Design review of a minibinder against a Bacteroidota DUF4286 protein

The target is a DUF4286 domain-containing protein from Bacteroidota, and the sequence used may be a single domain of it. The binding site consists of strands, with neighboring helices and a loop.

Target sequence: MVVYNVTISLDVSVAEDWLTWMRETHIPDVMATGHFRDSKICRVHGEEEGGVTYAIMYTAISQEDLDTYQEKHSPRLQQEHTEKFQGKFASFRTLLSVLQEFK

Starting binder, 92 residues: SIKNEEYEILILTRNKNSGKLLPLKVQIKDEKILGVSNFSKLEQFKKENKEAEPVDEELKEIALEAAEKALKIFGLDNYEPIEVKMRKVKLR

Predicted starting complex, target first:
Amino acid sequence: MVVYNVTISLDVSVAEDWLTWMRETHIPDVMATGHFRDSKICRVHGEEEGGVTYAIMYTAISQEDLDTYQEKHSPRLQQEHTEKFQGKFASFRTLLSVLQEFK
Amino acid sequence: SIKNEEYEILILTRNKNSGKLLPLKVQIKDEKILGVSNFSKLEQFKKENKEAEPVDEELKEIALEAAEKALKIFGLDNYEPIEVKMRKVKLR
Repeated sequence: MVVYNVTISLDVSVAEDWLTWMRETHIPDVMATGHFRDSKICRVHGEEEGGVTYAIMYTAISQEDLDTYQEKHSPRLQQEHTEKFQGKFASFRTLLSVLQEFK
Repeated sequence: SIKNEEYEILILTRNKNSGKLLPLKVQIKDEKILGVSNFSKLEQFKKENKEAEPVDEELKEIALEAAEKALKIFGLDNYEPIEVKMRKVKLR
């Protein structure tokens, strides 16, 4: 099971608008591609002046689904984000394999 | 002259200690930063870098400053740039 994690730092001036757009439009559009079984958005705590950091974790159905998403859907979806929040963000993507879940 | 051109500055960085590679993309329009991100896969960076051309020196300076800031935000300031190229964003 592969988690596609996007950590993103937003300028504080756009964080509220960004979060609203993420909840209402962007994350639903990513999920609608059919390649992810679930997703989670979290606020990252820490010291950052003028910025707010979030982590969005998308659980891909399989590695093949993630590869397809990145080839066929990701370019358009990333461009939409850039167009809305240009100049106000930096992002960092990591791929995680789930080794074990504990309850 | 007036420009409406958008560029992507492709920056390959290397961890100063381990040698691990971290490919970055800086999006620029009219000499202003649109965004900074990484490539989660080196293969994808290589595909885009193959179409890249030598970077304009002024754009290089702007992009490197933005990349350094982003690396500090994510706690990755042990990386140094080893290659910088650019590509023009294609129109729809």

All structures and outcomes here are computed predictions, untested by experiment.

In the starting model, the binder's third strand runs along the target, with backbone hydrogen bonds from L34 to target G87 and from V36 to target S91. Binder L22, N38, F74 and L76 gather around target F92, while binder S40 and K41 reach target Q70 and L95 from a loop. Each trial mutates the current lead, meaning the best design so far, and is judged against it. Only favorable trials are carried forward.

1. E48A shortens a glutamate in the binder's first helix that has no stable contact with the target. The mutation is computed to be favorable and gives a new lead. A48 makes no contact either, but target Q70 now hydrogen bonds to binder Q44 in place of K41. Any benefit is probably indirect, perhaps through a small adjustment of the helix.

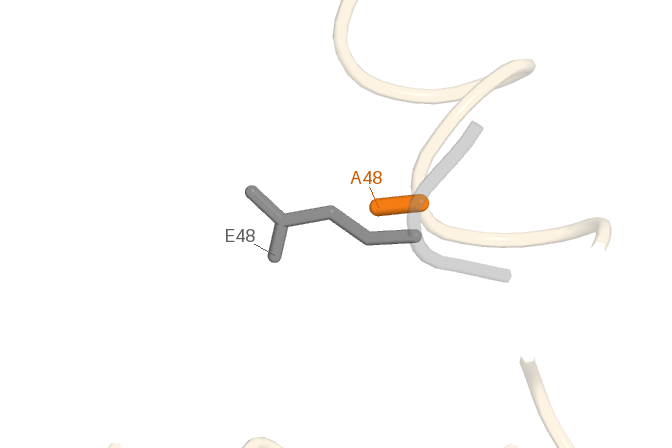
Binder mutation E48A, with the old side chain gray and the new one orange; target residues, blue in the close-ups, are too distant to appear here. Each close-up shows one of several predicted models, with close polar atoms joined by dashes; the text counts only contacts that most of the models share.

2. S40P/N49L changes a loop serine that hydrogen bonds to target Q70 and rests against target L95, plus a first-helix asparagine with no target partner. The pair is computed to be favorable, and both join the lead. P40 gives up the hydrogen bond and lies against target R93 as well as L95. Proline may help by adding nonpolar contact and stiffening the loop, though its share cannot be separated from that of N49L, which adds no contact.

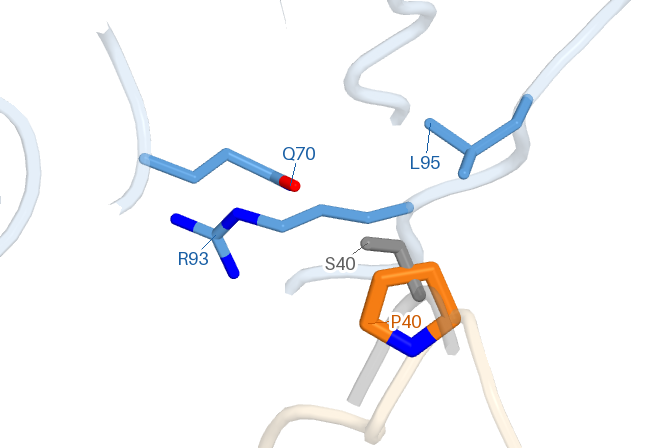
S40P beside target Q70, R93 and L95.

3. E31G/G35A/K60E alters two third-strand residues and one in the second helix. Only G35 reaches the target, grazing F89. The result is computed to be favorable, and all three mutations are kept. The new methyl group of A35 sits against target F89, and the binder's terminal R92 gains a salt bridge to target E83. Filling a small gap beside an aromatic ring is a plausible gain, but the other two mutations may contribute without touching the target.

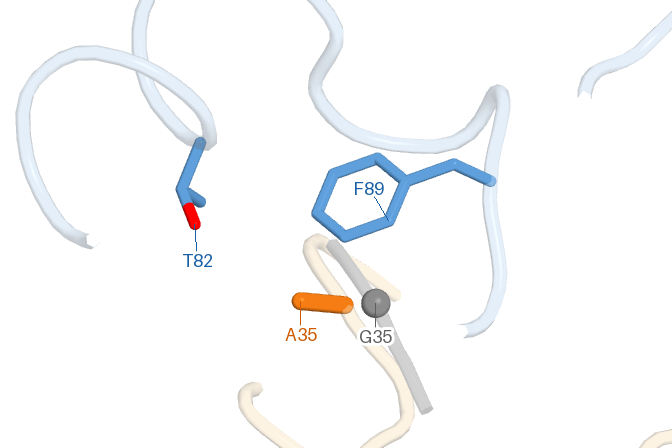
G35A with target T82 and F89.

4. L34F/K41F/I73M changes three binder residues at the interface. L34 leans on target Q86 and pairs with the G87 backbone, K41 forms a salt bridge to target D67 and touches L95, and second-helix I73 brushes target S9. This set is computed to be strongly unfavorable, and no reliable bound arrangement emerges. Crowding at the strand or loss of the charge pair could be responsible.

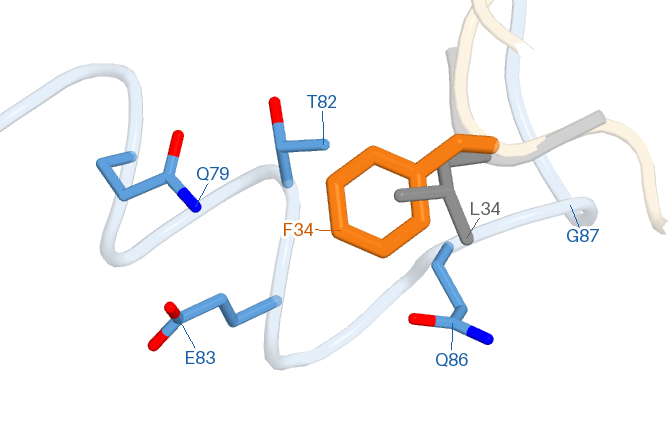
L34F among target Q79, T82, E83, Q86 and G87.

5. I73M now appears alone, replacing the isoleucine that skims target S9. It is computed to be unfavorable. Methionine makes only glancing contact with target S9 and A90, and a hydrogen bond from binder Q44 to target Q70, absent in the current lead, returns. These contacts do not explain the decline. It is milder than in trial 4, implicating at least one of the phenylalanines there.

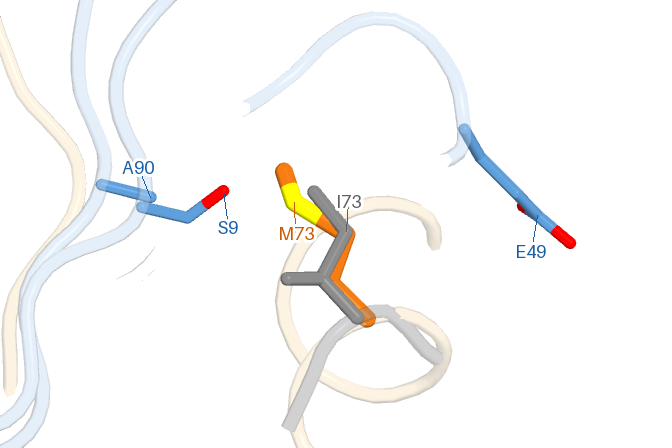
I73M near target S9, E49 and A90.

6. N38T replaces a third-strand asparagine that lies against target F92 and R93 and hydrogen bonds to the R93 backbone. Even alone, it is computed to be strongly unfavorable. T38 keeps that bond and the F92 contact, and adds a backbone bond to target S91, but no longer packs against R93. The salt bridge from binder R92 to target E83 also disappears. The shorter, branched threonine seems to fit this surface less well despite the extra hydrogen bond.

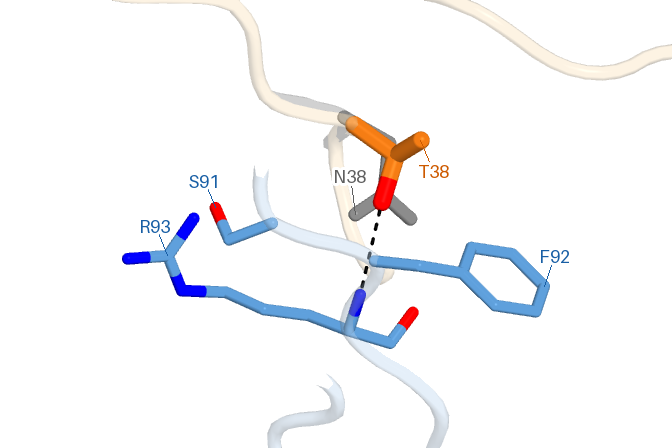
N38T alongside target S91, F92 and R93.

7. L22P/L34F/F74Y involves second-strand L22, which touches target F92, and L34, which meets target Q86 and G87. It also involves second-helix F74, whose ring covers target T7, S9, A90, S91 and F92. The combination is computed to be strongly unfavorable, and the binder cannot be placed with confidence. Proline may disrupt the strand, and the tyrosine hydroxyl may be costly to bury. L34F is shared with trial 4, making it suspect without isolating it.

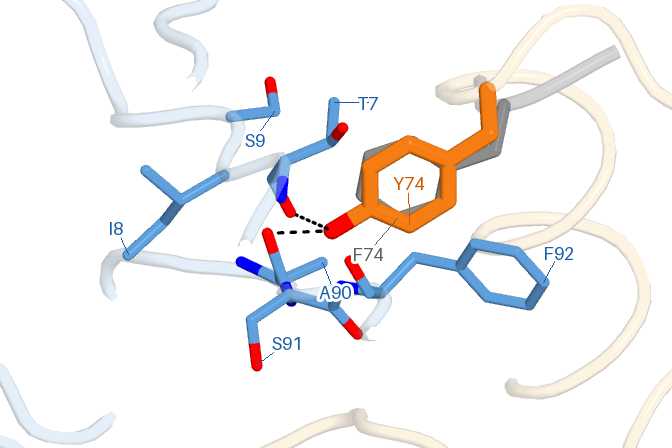
F74Y with target T7, I8, S9, A90, S91 and F92.

8. P40G removes the proline ring that rests on target R93 and L95. The change is computed to be unfavorable. G40 has no lasting contact, and neighboring K41 loses both target D67 and L95. Binder R92 trades its salt bridge with target E83 for a hydrogen bond to target Q79. This suggests that a side chain at position 40 both supplies packing and helps hold the loop in place.

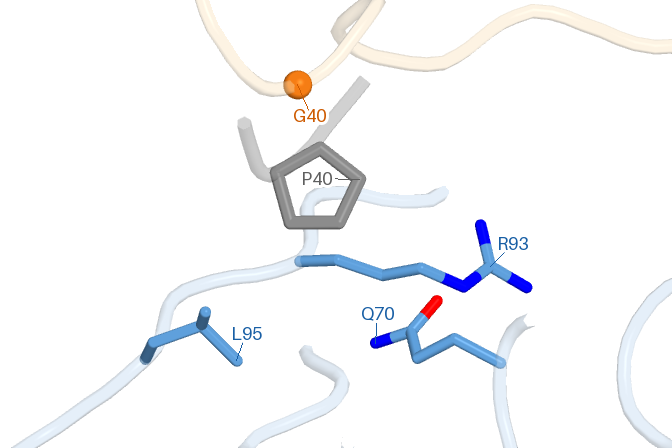
P40G next to target Q70, R93 and L95.

9. V26P/P40F/L76K mutates a second-strand valine with no target partner, the proline against target R93 and L95, and a loop leucine against target F92. Together they are computed to be strongly unfavorable, leaving no trustworthy model of the complex. A proline within a strand, a bulky ring in the loop and a charge beside target F92 are all possible causes.

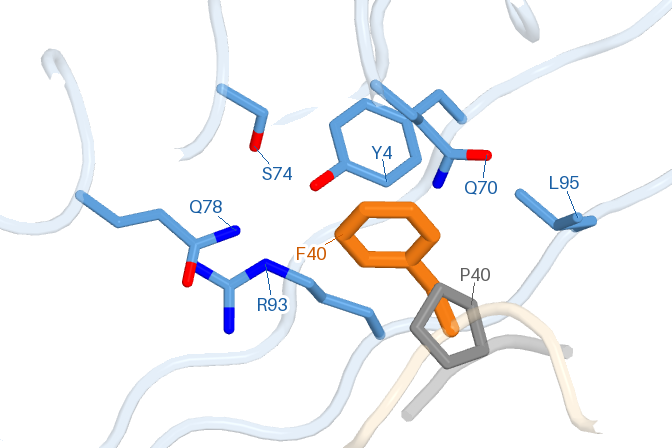
P40F, with the variant overlaid on the earlier design's pose, near target Y4, Q70, S74, Q78, R93 and L95.

10. V26A/I73F shrinks the same noncontacting valine and enlarges the isoleucine that grazes target S9. The outcome is computed to be strongly unfavorable. F73 makes fuller contact with S9 and A26 makes none, while binder R92 loses its salt bridge to target E83. The smaller residue may loosen the binder's own fold, or the ring may shift how it sits.

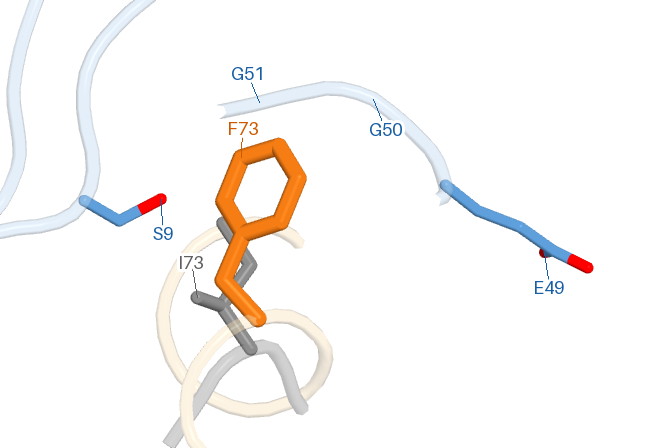
I73F beside target S9, E49, G50 and G51.

11. V36L/K41F/R92E changes the valine paired with the target S91 backbone and the two basic residues that bridge to target D67 and E83. This variant is computed to be strongly unfavorable. L36 keeps the backbone bond, F41 lies on target Q70 and L95, and E92 has no stable partner. Binder S37 gains hydrogen bonds and packing with target S91, while binder F74 loses target S9. The loss of both salt bridges is a likely cost, especially with a glutamate now replacing the partner of acidic E83.

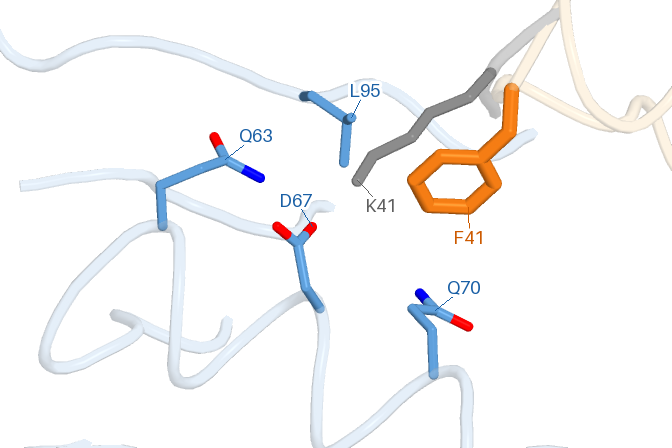
K41F with target Q63, D67, Q70 and L95.

12. I73F/F74L moves the aromatic ring one place along the binder's helix, from a position covering target T7, S9 and A90 through F92 to one that only brushes S9. The move is computed to be strongly unfavorable. F73 settles against S9, but L74 retains only T7 and F92. Leucine apparently cannot match the ring's coverage, although I73F may share the blame: as in trial 10, the salt bridge to target E83 is lost.

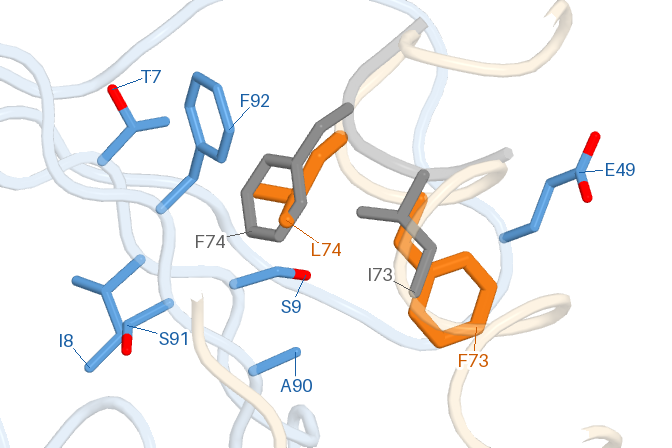
F74L and I73F with target T7, I8, S9, E49, A90, S91 and F92.

13. P40L/V55I/L91K alters three binder loop residues, of which only P40 contacts the target, at R93 and L95. The set is computed to be about neutral, so the current lead stays. L40 touches target R93, T94 and L95, but binder N38 stops packing against R93 and binder K41 against L95. The other two positions remain unengaged. Leucine seems tolerable here, with its added contact perhaps offset by its neighbors' losses.

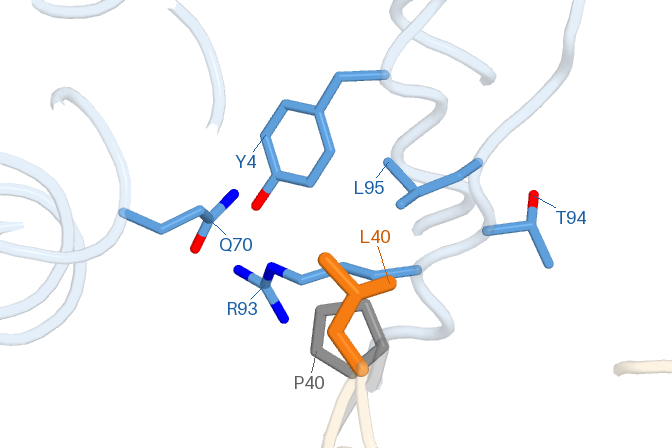
P40L among target Y4, Q70, R93, T94 and L95.

14. I33T/S37Y/R92S replaces the arginine paired with target E83 and two lightly engaged third-strand residues, I33 near target G87 and S37 near target S91 and R93. It is computed to be strongly unfavorable. Y37 hydrogen bonds to target T82 and packs against F89 and R93, and binder Q44 bonds to target Q70. T33 still only grazes G87, and S92 contacts nothing. The lost salt bridge may outweigh the gains, or threonine may support the fold less well.

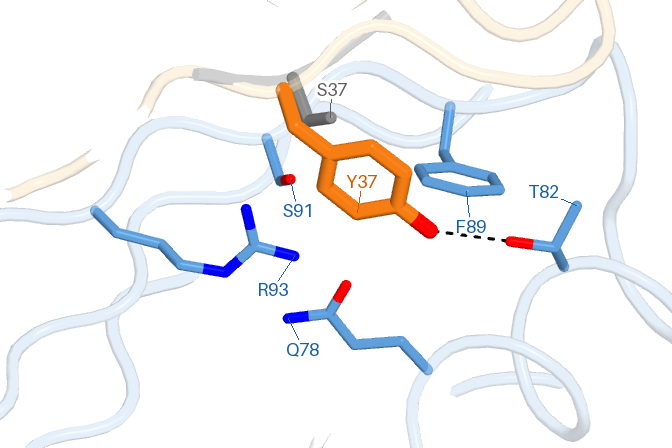
S37Y with target Q78, T82, F89, S91 and R93.

15. N38W/K41S/L76W changes the asparagine on target F92 and R93, the lysine on target D67 and L95, and the leucine on target F92. These mutations are computed to be strongly unfavorable, and the binder's position becomes uncertain. Two tryptophans may overcrowd the space around F92, and serine cannot replace the lysine's charge.

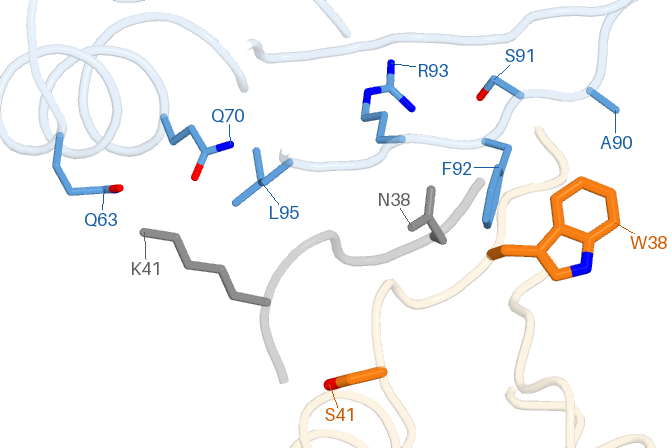
N38W and K41S near target Q63, Q70, A90, S91, F92, R93 and L95.

16. K46E reverses a charge in the binder's first helix, at a residue with no persistent target contact. The effect is computed to be essentially neutral, and the mutation is not kept. E46 also stays clear of the target, which probably explains why its charge matters little.

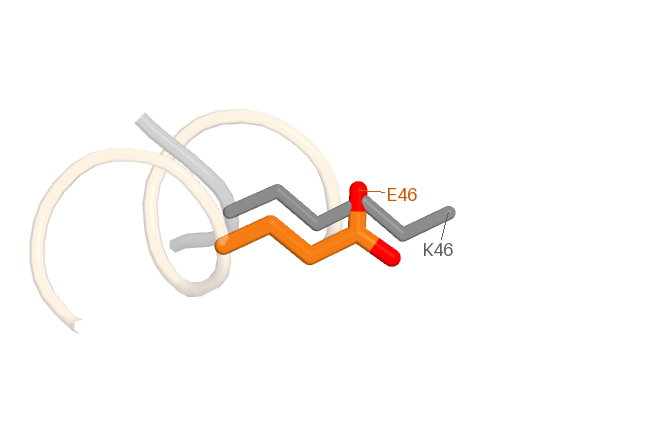
K46E, with no target residue near enough to be drawn.

The best design comes from trial 3 and carries E31G/G35A/S40P/E48A/N49L/K60E. It is computed to be far more favorable than the start, with a confidently predicted interface.

Final binder sequence: SIKNEEYEILILTRNKNSGKLLPLKVQIKDGKILAVSNFPKLEQFKKALKEAEPVDEELEEIALEAAEKALKIFGLDNYEPIEVKMRKVKLR

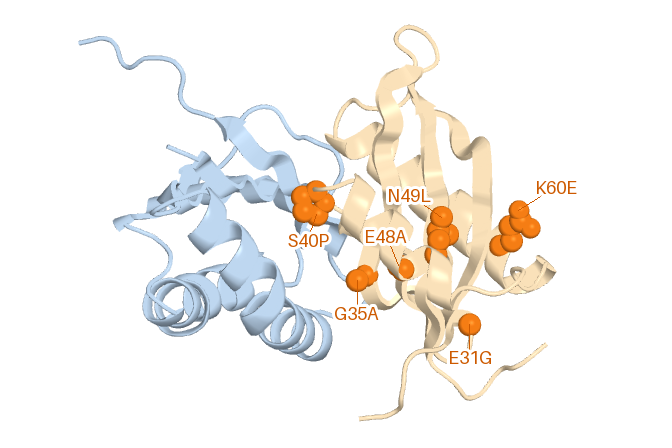
The final complex, with the target pale blue, the binder pale orange and side chains that differ from the start shown as orange spheres.

The predictions favor a binder whose third strand pairs with the target backbone at G87 and S91, through L34 and V36, with a small alanine at 35 against target F89. Around target F92, they favor leucines at binder positions 22 and 76, a broad phenylalanine ring at 74, and asparagine at 38, where threonine alone is very costly. Binder position 40 appears to suit a modest nonpolar side chain, proline or possibly leucine, against target R93 and L95. Basic residues at binder positions 41 and 92 complement target D67 and E83, though neither was mutated in isolation.

Single mutations argue against N38T, P40G and I73M. With less certainty, the combined trials argue against strand prolines, removal of either salt bridge, and large aromatics at binder positions 34, 38, 41, 73 and 76. Added contacts do not reliably improve predicted binding when existing packing or charge pairs are lost along the way.